Side-chain swaps in an antibody Fv against a carboxypeptidase regulatory-like domain

A proline set between a run of glutamates and a pair of glycines is the most distinctive residue of this site, which spans a long loop and the neighbouring strands. The target is a carboxypeptidase regulatory-like domain-containing protein from Planctomycetaceae. All structures and binding effects described here are computed, and none has been measured.

Target sequence: MNSVRQTSLSLFARISMICGLVAFTGCGGSGDPIPMLVPVTGMVEYLGKPLAGAAVSFSPQQAAETGSQRTSLGRTDENGVFTLMYNADYEGAIIGSHIVRISKLEGTDEEPGGEMLPSKYNAQSTLTETVSADGTNDFFFQLKK

Starting Fv: VH: DVQLQESGPGLVKPSQSLSLTCTVTGYSDIEFLILNWIRQFPGNKLEWMGYIDAFEKTYYNPSLKSRISITRDTSKNQFFLQLNSVTTEDTATYYCAIIHDDLDYWGQGTLVTVSA VL: DIVLTQSPTIMSVSPGEKVTLTCSASSSVSNNLLYWYQQKPGSSPKVWIYSASKLASGVPARFSGSGSGTSYSLTISSMEAEDAASYFCLQTSKAPYTFGGGTKLELK

Co-folded model of the target and the binder:
């Protein structure tokens, strides 16, 4: 059974919408090669307690072999545990040295406050970690005021 | 040092859109900044308009929420404000600002006059 | 919304006098998210006090901040000519962020 579902029989209309500038050029393709990635996990505490709902970013200080220098992101769970995602599809981070930033907003999702953590952990961070090809990449951050 | 500078048209006609750019220098990874837009009316009243956070999530003043859009372009080290359907009540000096404890920087401000 | 009330709107003070500016909130504000700004004509606001009581870099020691909950103040122990400016409080405890209406401090 070939699914000839032609809900897209207006193919020209969809091509025109995607390529509103030029009909058959890519629409700013993001088919960049994926570099070698390794899994990265960790935990965040603030003032001795697990910090839930914090954003953790690892920004490579040097580009990978593909030229990518993409930041990997994670969010801590109720136990303060995070796993990094390189993008929506791939776990992990580029191998090498990273600047680490950790951010948590005050308030609620509907009425958020300002940044709860000192700037030394985010906008002015000098925290560094090295992501290794053949080591355990499980990092523990104990944040203070 | 981090520096912020607003740019855009100083005169906008009623019912049109106001578009401003905030350019950041002295900071290499603007995607990690929380950037606020603030305006100051004639008579000096300050109003927070909204911000964009490190994940591009936006929070807007309810007084503006149907008219306002805040975006960014990290490749240009820029943030953007758009305010639709302006009236003369939108005449103000517009600032972009970082507000986080001692990390507190405001642009010099740009006056936007809404006049026929 | 958290409404911040500053009064009086204008205050005239002689050199050497003690100055106290107040900022009252309609509901509680986390004191680490309460700011004071100084603004002179033609300039953008500059952070003067953050976290309710911490002086920004370069702010003279004659300034101090205090308060918690719904009541905050900025104090100048001895008024100087360069202190003439408008002063605004700001809360960032929850969105929408709100400013006080300001107090214009003038030298008598």
């Amino acid at each position: 059974m070939n699914s000839v579902r032609q809900t897209s029989l207006s193919l020209f209309a969809r091509i025109s919408m995607i390529c509103g500038l030029v009909a058959f050029t890519g629409c700013g393709g993001s088919g960049d090669p994926i570099p070698m990635l390794v899994p990265v996990t960790g935990m965040v505490e603030y003032l001795g307690k697990p910090l839930a709902g914090a954003a953790v970013s690892f920004s490579p200080q040097q580009a990978a072999e593909t030229g990518s220098q993409r930041t990997s992101l994670g969010r801590t769970d109720e136990n303060g545990v995070f796993t990094l995602m390189y993008n929506a599809d791939y776990e992990g981070a580029i191998i090498g040295s990273h600047i680490v930033r950790i951010s948590k907003l005050e308030g609620t999702d509907e009425e958020p406050g300002g940044e709860m953590l000192p700037s030394k952990y985010n906008a002015q961070s000098t925290l560094t970690e090295t992501v290794s090809a053949d080591g355990t990449n499980d990092f523990f951050f104990q944040l203070k005021k | 040092d981090v520096q912020l500078q607003e740019s855009g048209p100083g005169l906008v006609k009623p019912s049109q859109s106001l578009s401003l750019t905030c350019t950041v220098t002295g900071y290499s990874d603007i995607e990690f900044l929380i950037l606020n837009w603030i305006r100051q009316f004639p008579g000096n009243k300050l109003e927070w308009m909204g911000y964009i956070d490190a994940f591009e999530k936006t929070y807007y003043n309810p007084s503006l929420k149907s008219r306002i859009s805040i975006t960014r372009d990290t490749s240009k080290n820029q943030f953007f404000l758009q305010l639709n359907s302006v009236t003369t009540e939108d005449t103000a000096t517009y600032y972009c600002a970082i507000i986080h404890d001692d990390l507190d920087y405001w642009g010099q401000g740009t006056l936007v006059t809404v006049s026929a | 919304d958290i409404v911040l009330t500053q009064s009086p709107t204008i205050m005239s003070v002689s050199p050497g006098e003690k100055v106290t500016l107040t900022c009252s909130a309609s509901s509680s504000v986390s004191n680490n998210l309460l700011y004071w700004y100084q603004q002179k004509p033609g300039s953008s606001p500059k952070v003067w006090i953050y976290s309710a009581s911490k002086l920004a870099s370069g702010v003279p020691a004659r300034f101090s901040g205090s308060g918690s909950g719904t009541s905050y103040s900025l104090t100048i122990s001895s008024m100087e000519a360069e202190d003439a400016a408008s002063y605004f409080c700001l809360q960032t405890s929850k969105a929408p962020y709100t400013f006080g209406g300001g107090t214009k401090l003038e030298l008598k």

Numbering is sequential along each chain and follows no antibody scheme. Binder residues carry the prefix VH or VL, and unprefixed residues belong to the target. At the start, CDR-L3 lies along the loop from Glu111 through Pro112 to Gly114, CDR-H1 reaches the strand residues Ser57 and Arg101, and CDR-H3 sits near Ser119. Each variant is made from, and compared with, the best design so far.

The first variant, VH p.Leu103Lys, replaces a CDR-H3 leucine that packs against Ser119 and Gln124. It ranks far lower, and the leucine stays. No reliable pose emerges, so new contacts cannot be described. Neither partner offers a countercharge, which may make lysine a poor substitute for a compact nonpolar group.

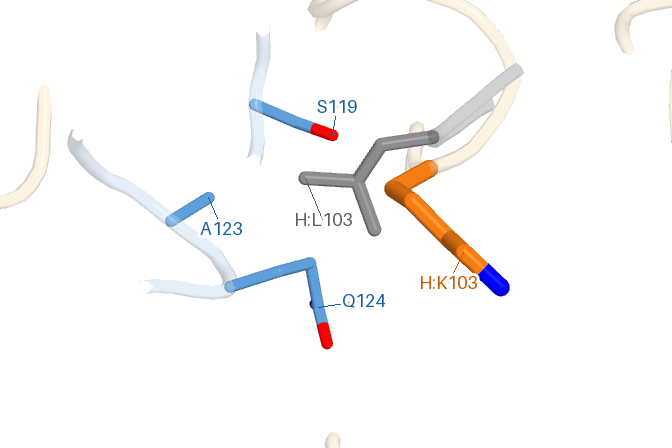
VH p.Leu103Lys near Ser119, Ala123 and Gln124, with the old side chain in gray, the new one in orange and target residues in blue. Only one of the repeated predictions is pictured each time, with dashes for its possible hydrogen bonds; the discussion ignores those that don't recur across predictions.

VH p.Tyr27Leu and VH p.Leu33Thr alter CDR-H1 together. The tyrosine rests on Ala123 and hydrogen-bonds to its backbone, while the leucine only grazes it. Predicted binding is greatly reduced, and both swaps are dropped. The complex cannot be placed with confidence. Losing the tyrosine hydroxyl is a plausible cause, but the two effects cannot be separated.

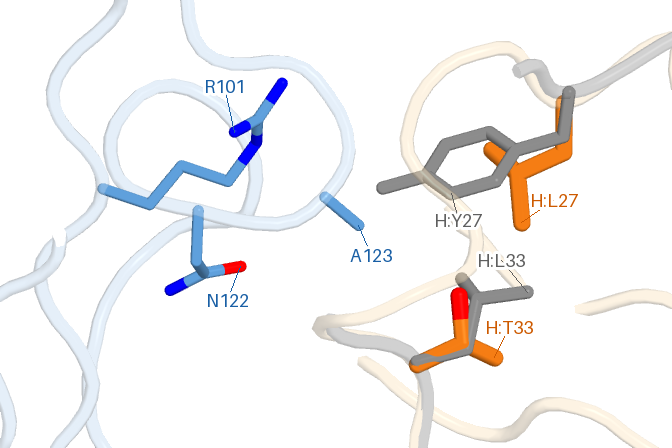
VH p.Tyr27Leu and VH p.Leu33Thr near Arg101, Asn122 and Ala123.

VH p.Tyr27Trp changes the same Ala123 contact, this time alongside VL p.Ala95Met, whose original alanine packs on Pro112 and shares a backbone hydrogen bond with it. The predicted effect is negative, so neither is kept. The pose is again uncertain. Both swaps add bulk at close contacts, and either might crowd the interface.

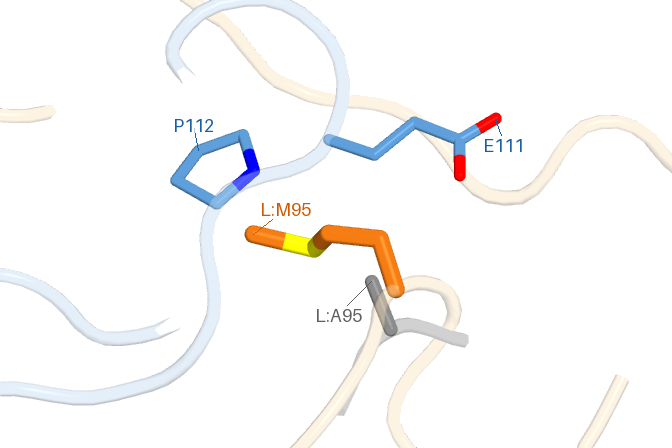
VL p.Ala95Met beside Glu111 and Pro112.

In CDR-H2, VH p.Tyr51Glu replaces a tyrosine that hydrogen-bonds to the backbone of Gly113. By the model, this variant is much less likely to bind, and it is set aside without a dependable pose. Glutamate is shorter, normally cannot donate a hydrogen bond, and brings negative charge toward an already acidic loop, any of which could matter.

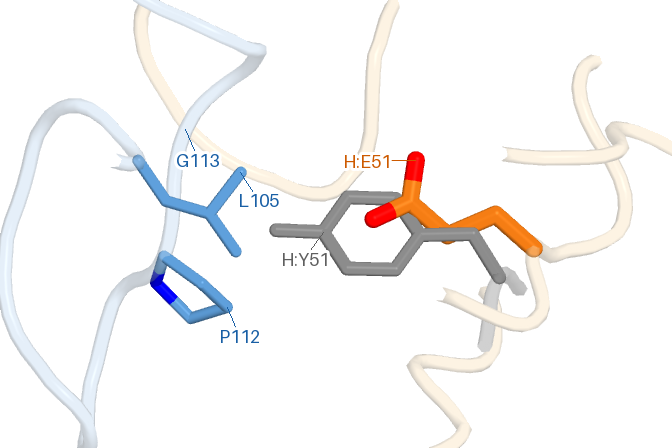
VH p.Tyr51Glu near Leu105, Pro112 and Gly113.

The next variant combines VH p.Asp102Tyr, where the aspartate only brushes Ser119, with VL p.Leu33Asn, where the leucine packs against Glu106. It ranks far lower and is discarded. With no trustworthy pose, the loss could reflect the new ring in CDR-H3, the missing nonpolar surface in CDR-L1, or both.

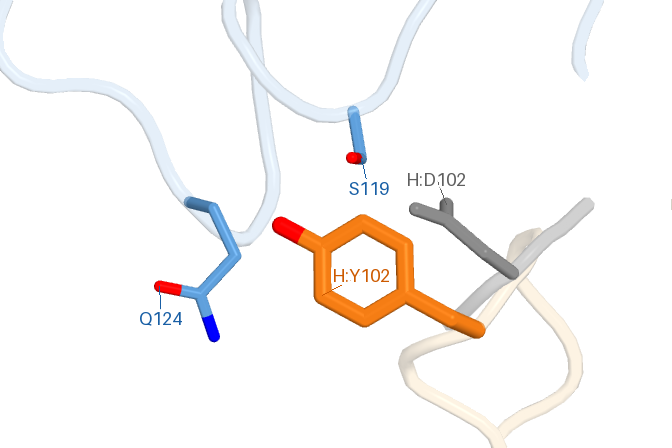
VH p.Asp102Tyr near Ser119 and Gln124.

VH p.Phe32Arg and VH p.Tyr51Arg replace, respectively, a ring lying on Ser57 and Arg101 and the tyrosine bonded to Gly113. Predicted binding is essentially unchanged, and the starting design remains the best design so far. VH Arg32 packs on Arg101 but brings like charges together. VH Arg51 preserves the Gly113 bond and adds packing on Pro112. A long hydrogen-bond donor thus appears workable at VH 51, although a gain at one position could conceal a loss at the other.

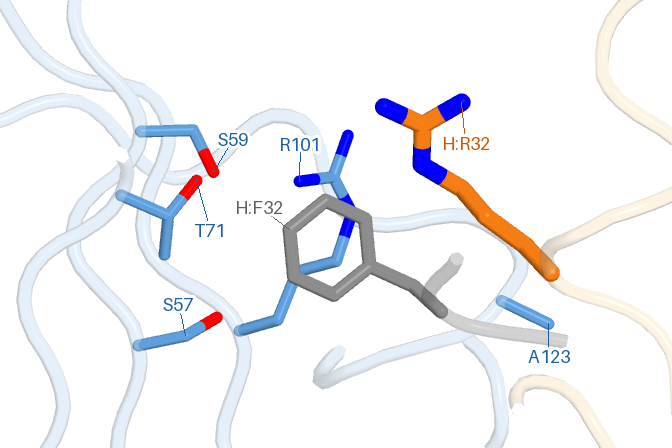
VH p.Phe32Arg near Ser57, Ser59 and Arg101.

VH p.Tyr51Ala trims the side chain that reaches Gly113 to a methyl group. Predicted affinity is much lower, and the tyrosine is retained. No convincing pose is found. Since alanine adds no charge, the requirement common to all the swaps here seems to be a side chain that can reach the loop backbone and donate a hydrogen bond.

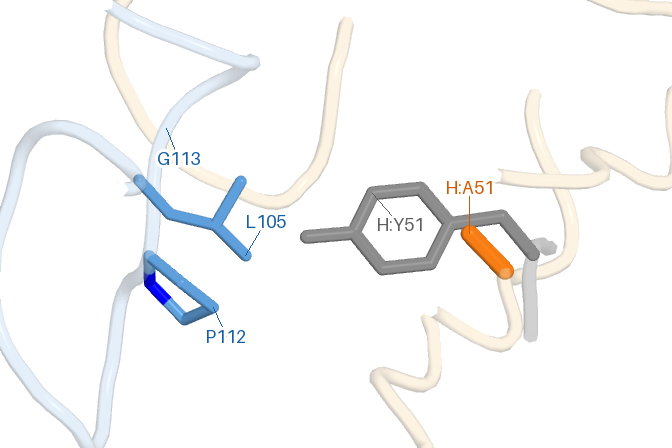
VH p.Tyr51Ala near Leu105, Pro112 and Gly113.

VH p.Asp53Tyr changes a CDR-H2 aspartate that makes only glancing contact with Leu105. Predicted binding is greatly improved, and this variant becomes the best design so far. The tyrosine packs on Leu105 and hydrogen-bonds to Ser103 and Glu115. Nearby, VH Ile34 settles against Gly114 and Glu115, while VH His100 trades its Leu117 and Ser119 contacts for a bond to Asn122. Tyrosine probably suits this mixed surface because its ring covers the leucine while its hydroxyl meets polar neighbours. Removing an acid near Glu115 may also help.

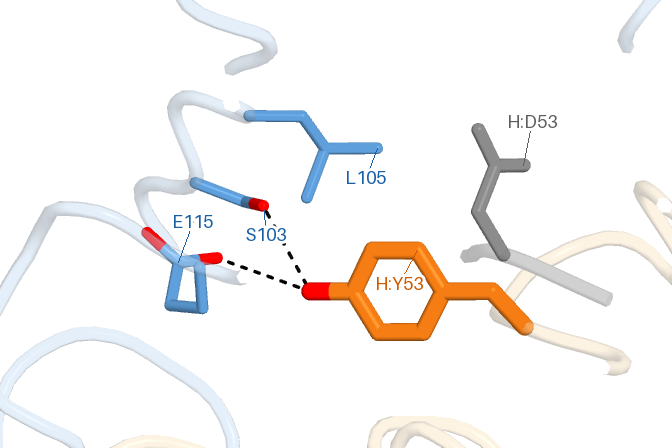
VH p.Asp53Tyr with Ser103, Leu105 and Glu115.

On that background, VL p.Leu33Lys replaces a leucine now packed against Glu106 and Gly114. The variant ranks lower and is not carried forward. The lysine still packs on Glu106 and bonds to the Glu115 backbone, but forms no salt bridge. The pose shifts, with VH Asp29 gaining a salt bridge to Arg101 and VH Tyr53 losing its bond to Glu115. Despite the nearby acids, this position seems to prefer nonpolar packing to positive charge.

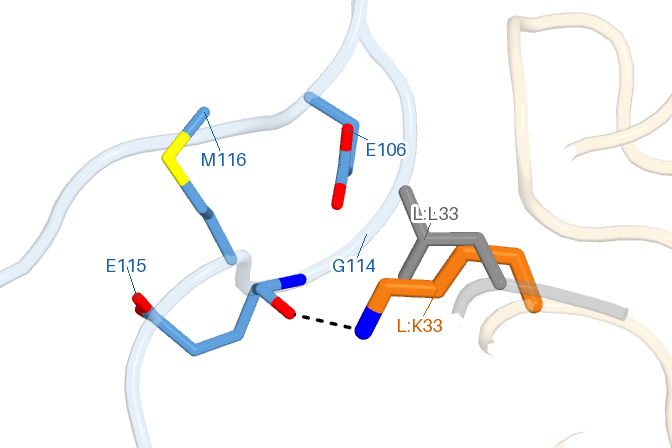
VL p.Leu33Lys among Glu106, Gly114, Glu115 and Met116.

VH p.Lys57Met alters a CDR-H2 residue with no persistent target contact. The predicted effect is negative, and the lysine stays. Methionine just brushes Ser10, while VH His100 returns from Asn122 to Leu117 and Ser119, and VH Ile34 leaves Gly114. These contacts give no clear explanation for the decline.

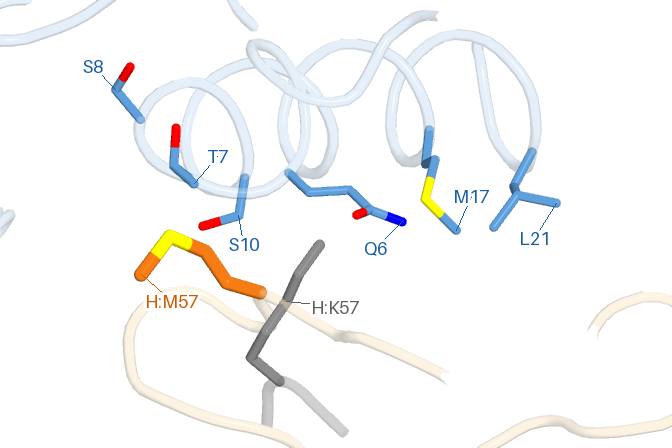
VH p.Lys57Met near Ser8, Ser10, Met17 and Leu21.

In CDR-L1, VL p.Asn32Ile replaces an asparagine at the fringe of Met116. Predicted affinity is far lower, and the swap is dropped. Isoleucine does pack on the methionine, and VL Tyr97 gains a bond to the Gly113 backbone. However, VH Tyr51 loses its own bond there, and VH Ile34 leaves Gly114 and Glu115. The added nonpolar contact may come at the cost of a poorer fit along the central loop.

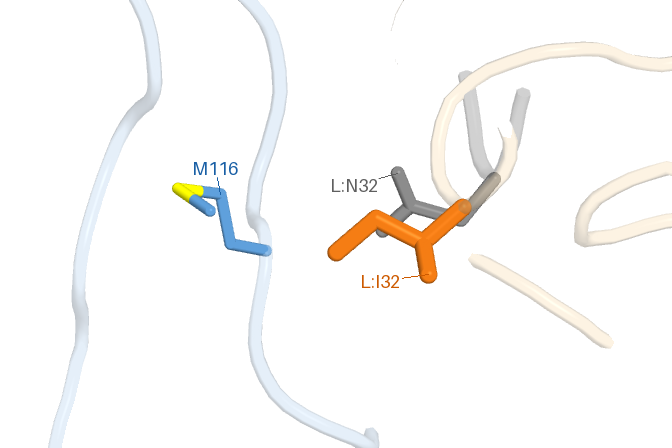
VL p.Asn32Ile beside Met116.

VH p.Ile34Asp changes the CDR-H1 isoleucine that lies against Gly114 and Glu115. The model rates this variant much less likely to bind, so isoleucine is kept. The aspartate makes only marginal contact with Glu115. It probably suffers both from lost packing and from placing one carboxylate near another.

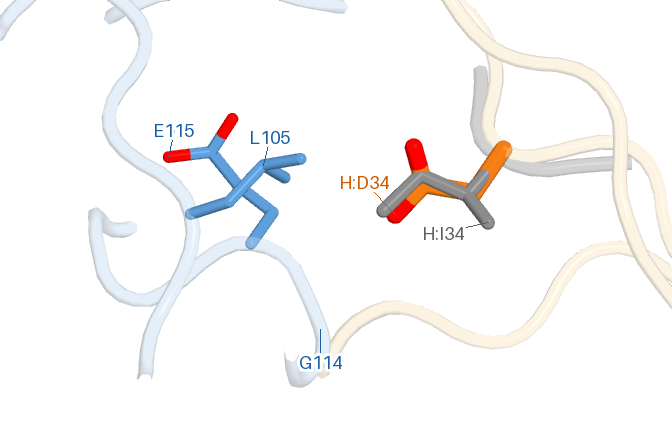
VH p.Ile34Asp near Leu105, Gly114 and Glu115.

VH p.Ala54Gln and VH p.Phe55Thr change adjacent CDR-H2 residues. The alanine has no lasting contact, and the phenylalanine packs on Leu73 at this stage. Together they rank higher, and both join VH Tyr53 in the best design so far. The glutamine lightly touches Ala55 and Ser103, and the threonine grazes Leu73. The pose shifts, restoring VH Tyr27 packing on Ala123, the VH Asp29 salt bridge to Arg101 and the VH His100 bond to Leu117, while VH Ile34 and VH Tyr53 lose their hold on Glu115. The gain may come from this reseating, and neither swap can be credited alone.

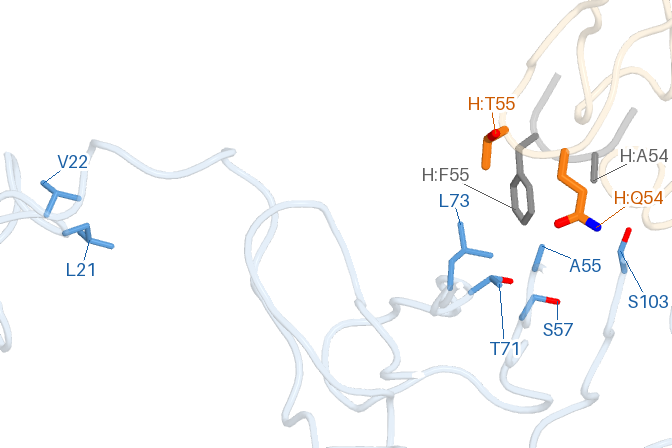
VH p.Ala54Gln and VH p.Phe55Thr near Ala55, Leu73 and Ser103.

VL p.Lys94His replaces the CDR-L3 lysine that packs along Glu111 and forms a salt bridge with it. Predicted binding is reduced, and the swap is not adopted. Histidine only skims Gly107, Glu111, Pro112 and Gly113. Being shorter and mostly neutral, it apparently cannot reproduce the charge pair.

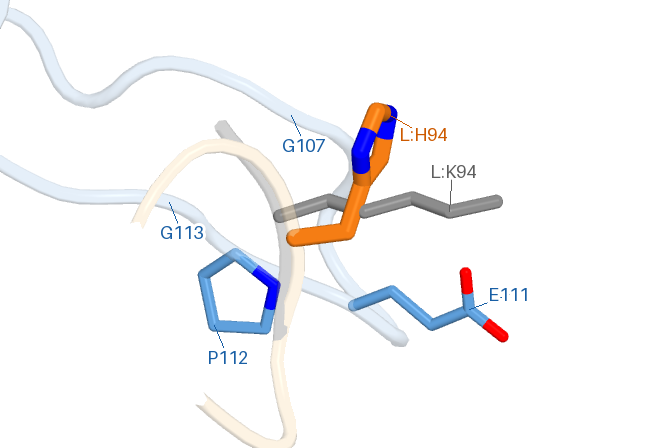
VL p.Lys94His near Gly107, Glu111, Pro112 and Gly113.

VL p.Leu33Phe revisits the CDR-L1 leucine, which in the current pose packs on Glu106. Predicted affinity is higher, and the swap is added to the best design so far. The ring keeps that contact and extends across Gly114 and Met116. A broad nonpolar face probably fits well over a glycine and against a methionine, consistent with the poorer results for lysine and for the pair containing asparagine.

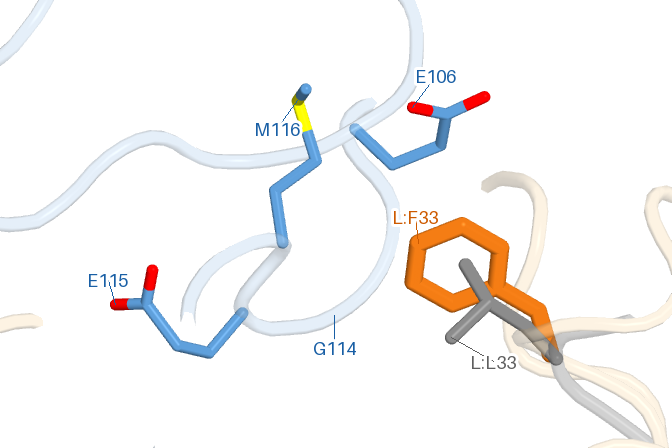
VL p.Leu33Phe among Glu106, Gly114, Glu115 and Met116.

VH p.His100Arg replaces the CDR-H3 histidine that packs on Glu115 and Ser119 and bonds to the Leu117 backbone. It ranks far lower, and the histidine remains. Arginine keeps these contacts and adds a bond to Asn122, while VH Lys57 comes close to the like-charged Arg75. That repulsion or the cost of confining a larger charged group may contribute, but the contacts do not account for so large a loss.

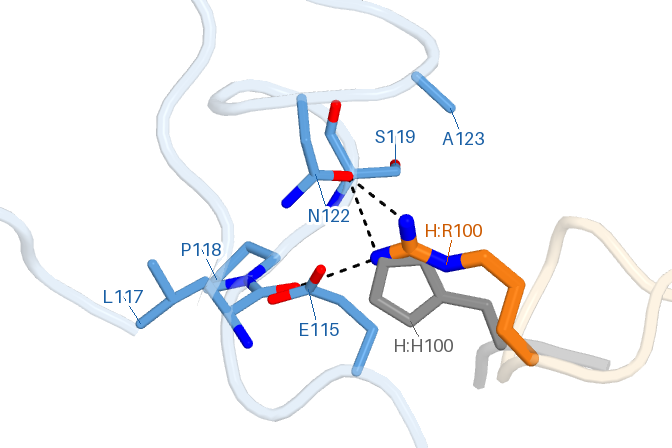
VH p.His100Arg among Glu115, Leu117, Ser119 and Asn122.

The best design overall carries VH p.Asp53Tyr, VH p.Ala54Gln, VH p.Phe55Thr and VL p.Leu33Phe. It ranks far higher than the start, and its interface is predicted with confidence.

Final Fv: VH: DVQLQESGPGLVKPSQSLSLTCTVTGYSDIEFLILNWIRQFPGNKLEWMGYIYQTEKTYYNPSLKSRISITRDTSKNQFFLQLNSVTTEDTATYYCAIIHDDLDYWGQGTLVTVSA VL: DIVLTQSPTIMSVSPGEKVTLTCSASSSVSNNFLYWYQQKPGSSPKVWIYSASKLASGVPARFSGSGSGTSYSLTISSMEAEDAASYFCLQTSKAPYTFGGGTKLELK

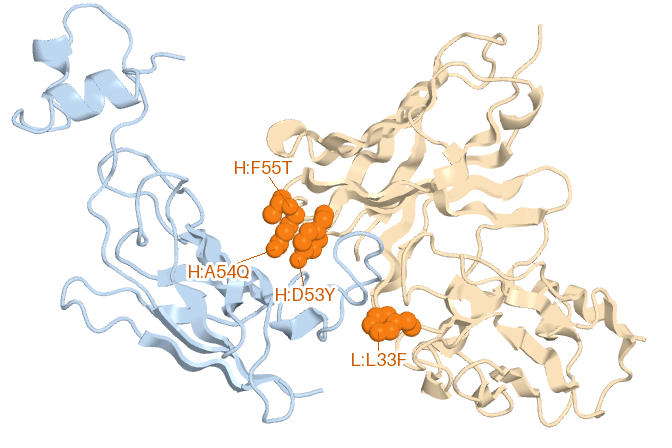
The final complex, with the target in pale blue, the binder in pale orange and side chains that differ from the start as orange spheres.

The predictions favor a binder that grips the Pro112 to Gly114 backbone through VL Thr92, VL Ala95, VL Tyr97 and a long hydrogen-bond donor at VH 51. Around that core they favor tyrosine at VH 53 for Leu105 and Ser103, phenylalanine at VL 33 for Glu106, Gly114 and Met116, and lysine at VL 94 for Glu111. Histidine at VH 100 and nonpolar side chains at VH 34 and VH 103 are worth keeping, as is the pairing of VH Gln54 with VH Thr55. VH Tyr27 on Ala123 and VH Asp29 and VH Phe32 on Arg101 support the edge of the site, though none is tested alone.

The modelled results argue against acids at VH 34, VH 51 and VH 53, a short side chain at VH 51, isoleucine at VL 32 and methionine at VH 57. Although the loop is acidic, new positive charge at VL 33, VH 100 or VH 103 is also disfavored.